Our starting design is a minibinder of 66 residues, and the model cannot place it against its target with any confidence. That target is an ATP-binding protein from Prevotellaceae, or possibly one domain of it. Every structure and outcome here is computed, not measured in a laboratory.

The target sequence: MNTEQQKIEYKSLQKIRTGEKGFKELSTTCVALANAQGGQIMIGVEDKTKKPAPNQVISQEEANCAVTRLRGLCFNVGLAVGDVCADETGSQYFAITVFPSLHSYATTSDGKMYIRVADK

The starting binder, the only partner we mutate: EIYLVVFPDVLARSPPGATVREEAEYVDANGELRTADVEIRNRGRRIIIVIELEDGSRLTFRFRRQ

In silico complex, binder last:
Amino acid sequence: MNTEQQKIEYKSLQKIRTGEKGFKELSTTCVALANAQGGQIMIGVEDKTKKPAPNQVISQEEANCAVTRLRGLCFNVGLAVGDVCADETGSQYFAITVFPSLHSYATTSDGKMYIRVADK
Amino acid sequence: EIYLVVFPDVLARSPPGATVREEAEYVDANGELRTADVEIRNRGRRIIIVIELEDGSRLTFRFRRQ
């Protein structure tokens, strides 16, 4: 196994609040990370600023439920939910850790294997 | 981000020792439609997926079965 820097993906909080469409998009990201070297998905953190949106509130129950739902949308993907964090203003966010899928290829529940083909 | 979609149920049709080849399409960073060559090798206890992109770069993924 090689040692590589983990990939960090940034997704808006709306991805876990818009139902099937948002979760399908997240499951694609989870599968692609698992088929590569794993990584983290920062839920509720803006890619441009690396900061959560103002006045953002997330309960740990919501974060846990989101990851539980994602586990049902992914096959052969290890996921861990992080604790909900707050920045200096109290705006909240959390991370999802995606473990690399070293024992079997990962798919979304509809059997599609997503593979990231660009690292640049 | 650029994702390639592969349907690994093609492996369920392959006997151990077989190699399956297919083409897959993806959109590159410039928005251009590209074709990748996908080779799926069934090695019994292992599945090997080799992807060759149009720029010649090659990605190899090795998985084990239980």

## Candidate 1: E1D/F63Y

E1D/F63Y scores level with the starting design, which we keep. An acidic side chain shortens in the binder's opening loop, and a ring in strand 5 gains a hydroxyl. Neither design has a reliable placement, so we have no contacts to compare.

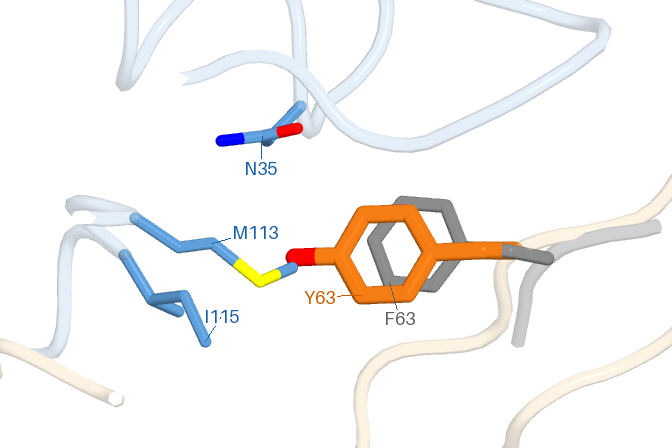
F63Y near target N35, M113 and I115, with the old binder overlaid on the new pose; old side chains are gray, new ones orange and target residues blue. Each close-up shows one of several predicted models, with close polar atoms joined by dashes; a bond that most other predictions lack is treated as absent in the text.

## Candidate 2: V5F/I49D/F61E/F63K

V5F/I49D/F61E/F63K is expected to hurt. Strand 1 gains bulk, while hydrophobic residues in strands 4 and 5 become charged. Such charges could be costly to bury, but with the binder's position still uncertain, that is only an inference.

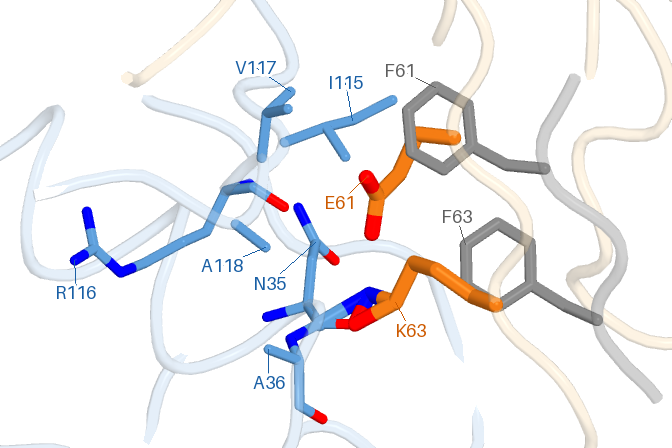
F63K and F61E near target N35, I115 and V117, with the old binder overlaid on the new pose.

## Candidate 3: Y3A/L4E/V5L/F63V

Y3A/L4E/V5L/F63V scores below the start. It removes aromatic rings from strands 1 and 5 and puts a charge into strand 1. No dependable contacts tell us which mutation matters.

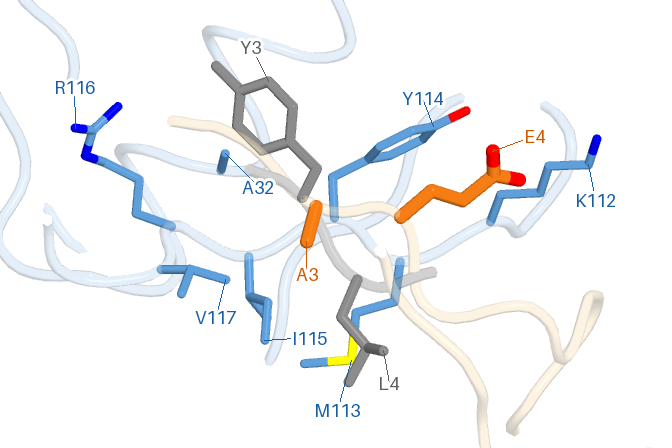
Y3A and L4E beside target A32 and K112 through V117.

## Candidate 4: I49K

I49K alone is predicted to be damaging. The binder still has no settled position. Both candidates with a charge at this strand 4 site have fallen behind, suggesting that it prefers a hydrophobic side chain.

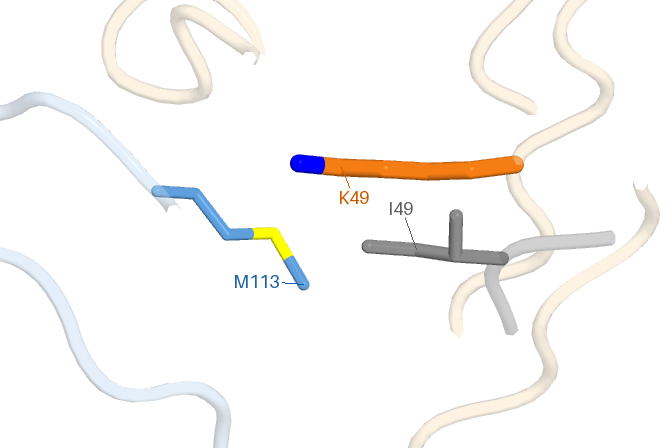
I49K beside target M113.

## Candidate 5: L4V/R65L

L4V/R65L scores above the start and becomes the best design so far. Now we have a credible interface. Binder V4, in strand 1, forms a backbone hydrogen bond with target I115 and rests against target V117. In the binder's last loop, L65 lies against target Y105.

Valine favors strands, which may encourage this backbone pairing, and leucine offers the tyrosine ring a nonpolar partner. Since the mutations arrive together, we cannot divide the credit.

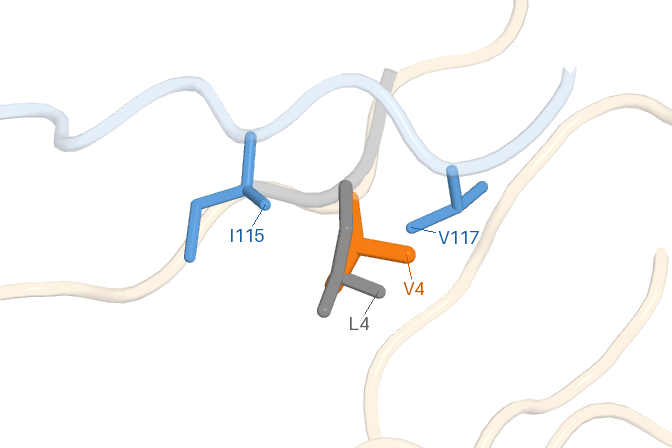
L4V beside target I115 and V117.

## Candidate 6: I47V/L59I

With I47V/L59I, the design is less likely to bind, by the model. Binder I47, in strand 4, had grazed target Y105, and binder L59, in strand 5, had leaned on target V117. Now the placement becomes uncertain. Both replacements are hydrophobic, so size and shape seem to matter too.

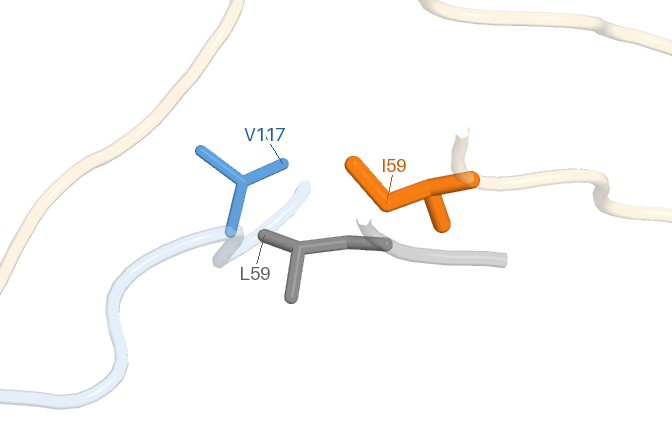
L59I next to target V117.

## Candidate 7: F7Y

F7Y is predicted to be tolerated, with no gain, so we keep F7. Either ring at this strand 1 position lies against target K112, and the hydroxyl finds no evident new partner.

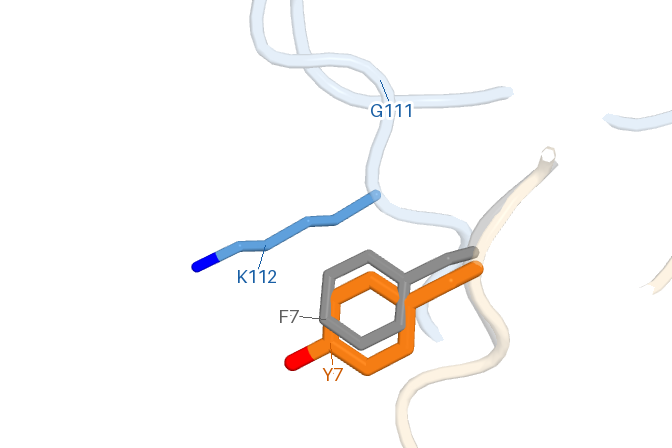
F7Y with target G111 and K112.

## Candidate 8: Y3D

Y3D scores far above the best design so far, and we carry it forward. The tyrosine in strand 1 had touched target A32, Y114 and R116. Aspartate keeps only R116, but adds a salt bridge to it. Elsewhere, binder P8 comes to rest on target K112.

A likely reading is that complementing the arginine's positive charge is worth more here than the ring's broader contact.

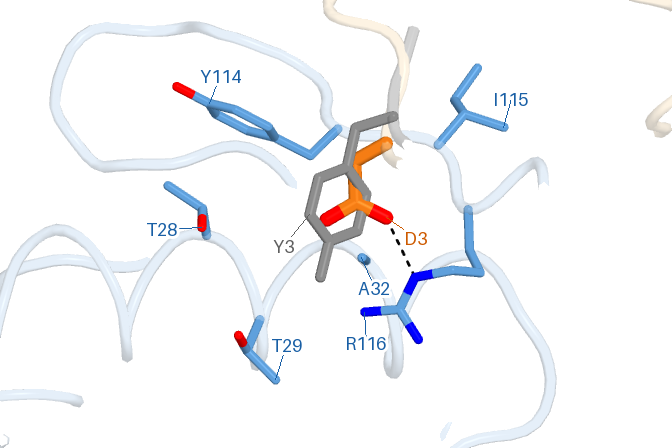
Y3D among target A32, Y114 and R116.

## Candidate 9: A29K/F61L

A29K/F61L is expected to hurt badly, and the model can no longer position the binder reliably. Binder F61, in strand 5, had covered target I115 and V117, a hydrophobic patch that leucine may fill less well. Binder A29, in a loop, had brushed target K120, where another lysine could be repelled. Either mutation might be responsible.

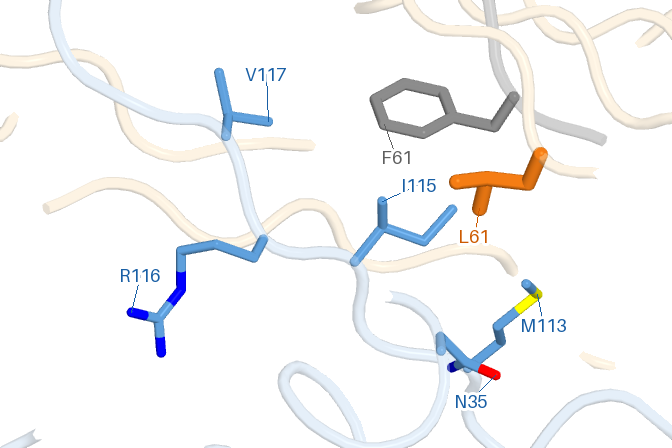
F61L near target M113, I115 and V117.

## Candidate 10: E1R/D3E

E1R/D3E scores far below the best design so far. Binder E1 had formed a salt bridge with target K7 and touched target R116, while sitting near the like charge of target E9. Arginine gives up K7 and R116 for a salt bridge with E9. Binder E3 preserves the bridge to target R116.

These contacts look reasonable and do not readily explain so large a drop. Losing the lysine partner may matter, as may the longer, more flexible acid at position 3.

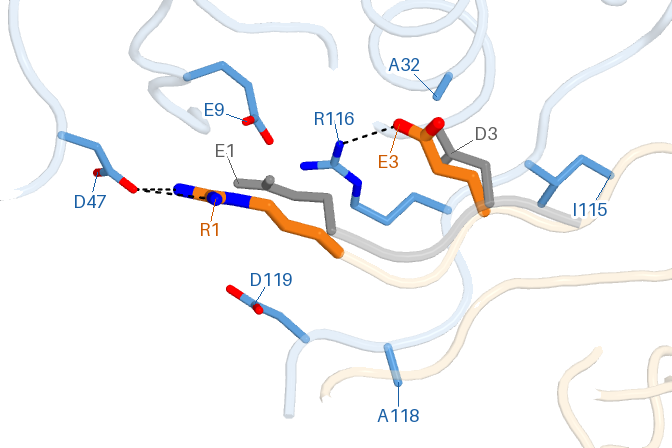
E1R and D3E with target E9, R116 and D119.

## Candidate 11: E1W/A29G

E1W/A29G is predicted to be damaging. The tryptophan hydrogen-bonds to target E9 and spreads over target R116, A118 and D119, but the salt bridge to target K7 disappears. Binder G29 has no lasting contact, and binder P8 leaves target K112. Both candidates that remove the negative charge at position 1 fare poorly, although neither isolates that change.

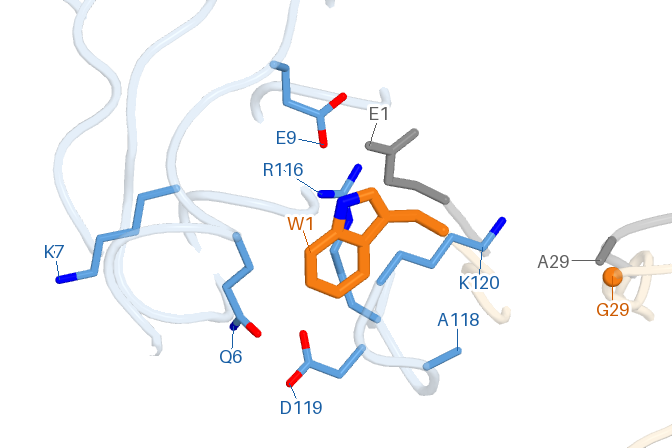
E1W and A29G with target K7, E9, R116 and K120.

## Candidate 12: V4S

V4S makes the design far less likely to bind, by the model. The valine had paired its backbone with target I115 and touched target V117; with serine, no reliable placement remains. Serine has the same backbone groups, so valine's nonpolar surface and preference for strands probably support the pairing.

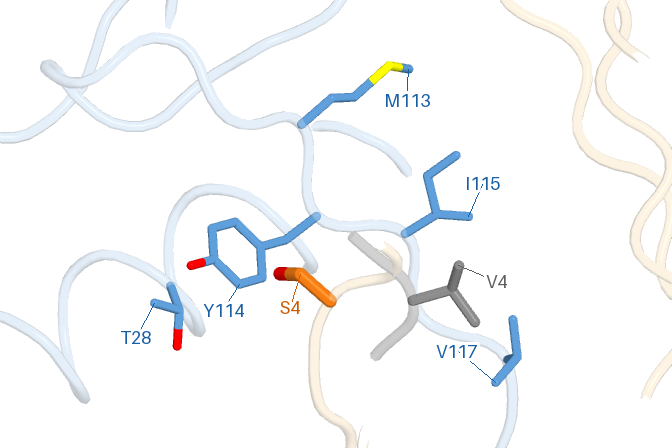
V4S overlaid on the earlier design's pose, near target I115 and V117.

## Candidate 13: I2Y/V6Q

I2Y/V6Q is predicted to be severely damaging. In strand 1, I2 had made backbone hydrogen bonds with target V117 and A118, and binder V6 with target M113. The tyrosine now only skims the target, and the glutamine meets target Y114.

Binder D3 trades its salt bridge for a backbone bond to target V117, while binder V4 loses its bond to target I115. The strand appears to slip out of register, perhaps because the larger side chains do not fit the earlier alignment.

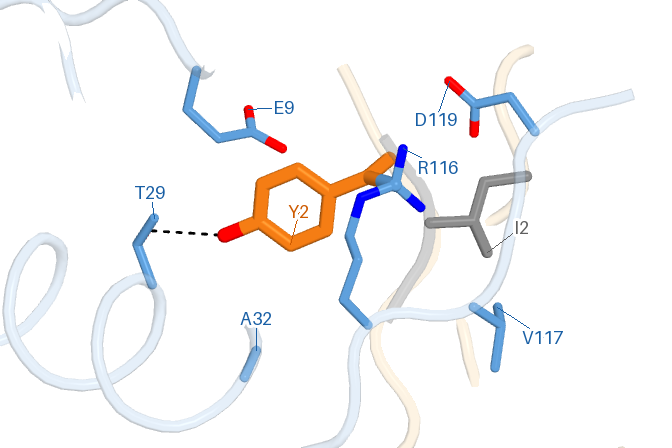
I2Y near target E9, R116, V117 and D119, with the old binder overlaid on the new pose.

## Candidate 14: Q66Y

Q66Y scores about even with the best design so far, and Q66 stays. The terminal residue's backbone hydrogen bond with target H103 gives way to a light touch. Binder P8 also leaves target G111 and K112, and binder L11 leaves target Y105. These contacts may be dispensable, or offset by something we cannot see.

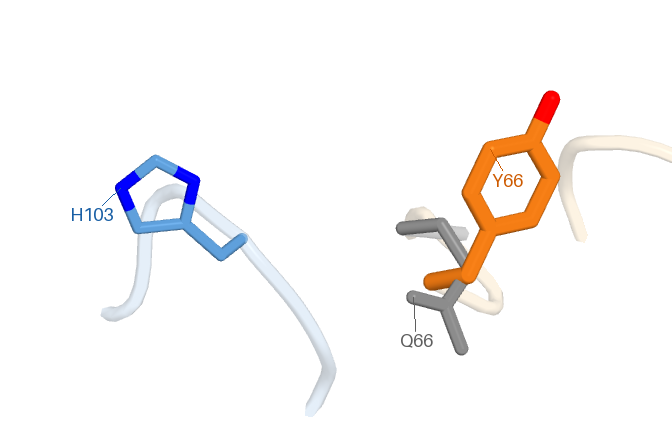
Q66Y beside target H103.

## Candidate 15: P8A

P8A is expected to help, and we adopt it. The proline, in helix 1, had rested on target G111 and K112. Alanine stays against G111 and gains a backbone hydrogen bond with it. Proline lacks an amide hydrogen and restricts the backbone, so replacing it plausibly lets the pairing extend.

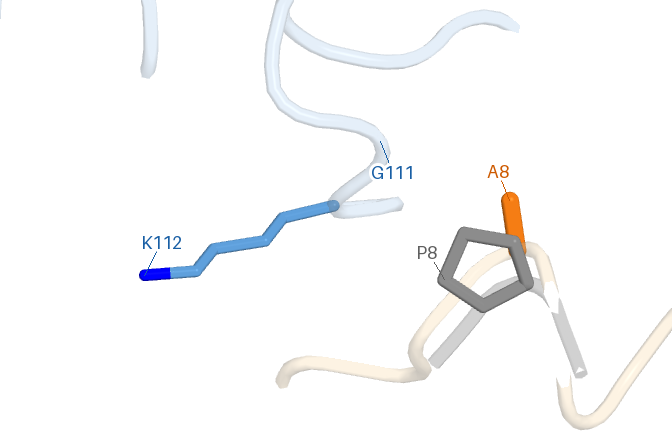
P8A with target G111 and K112.

## Candidate 16: I2V/V5A/V6I/F7D

I2V/V5A/V6I/F7D is predicted to be advantageous, and we keep all four mutations in strand 1. Binder V2 retains the backbone bonds and packing with target V117 and A118, and binder I6 retains the bond with target M113. Binder A5 stays on target Y114 but releases target K112. Binder D7 only grazes target G111 and K112, where the ring had lain against the lysine.

The branched residues at positions 2 and 6 seem to preserve the register, and aspartate may suit the nearby positive charge. The contacts do not single out a cause.

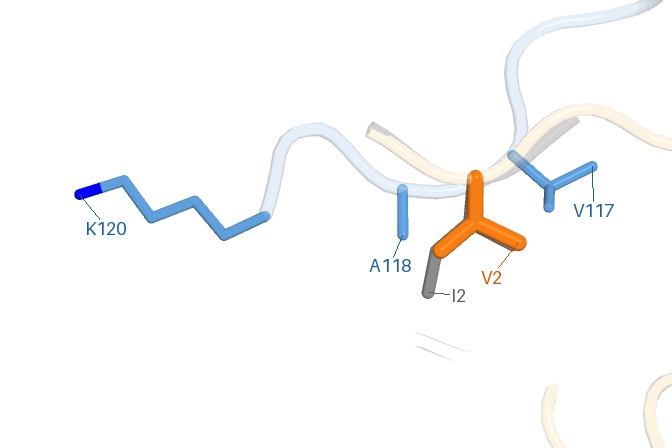
I2V near target V117, A118 and K120.

## What this target wants

The best design overall carries I2V/Y3D/L4V/V5A/V6I/F7D/P8A/R65L. It scores far above the start, and its interface is predicted with confidence.

Its sequence: EVDVAIDADVLARSPPGATVREEAEYVDANGELRTADVEIRNRGRRIIIVIELEDGSRLTFRFRLQ

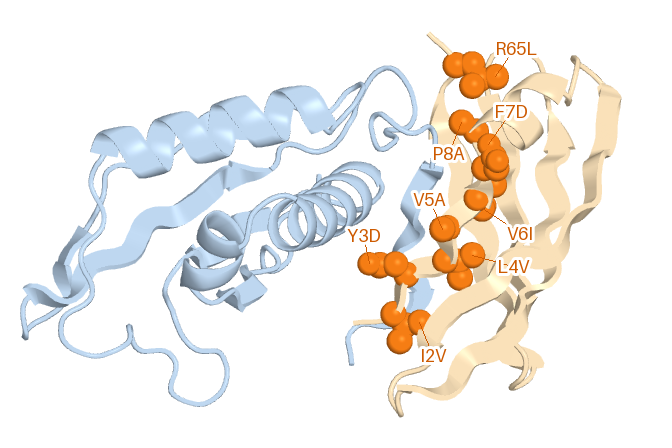
The final complex, with the target pale blue, the binder pale orange and side chains that differ from the start as orange spheres.

The predictions favor a binder strand running alongside target G111 through A118, held by backbone hydrogen bonds from binder positions 2, 4, 6 and 8. They favor valine or isoleucine at 2 and 6, valine at 4, and alanine over proline at 8. Acidic side chains complement the neighboring charges, with binder E1 meeting target K7 and binder D3 meeting target R116.

Beside this strand, the modelled interface is hydrophobic. Binder I49, I51, L53, L59, F61 and F63 together cover target M113, I115 and V117, while binder L11, I47, F63 and L65 gather around target Y105.

The predictions argue against a charge at binder position 49 and serine at 4. With less certainty, because the mutations come in groups, they also discourage trimming or reshaping the hydrophobic face, removing the acid at position 1, and placing bulky or polar side chains at 2 and 6.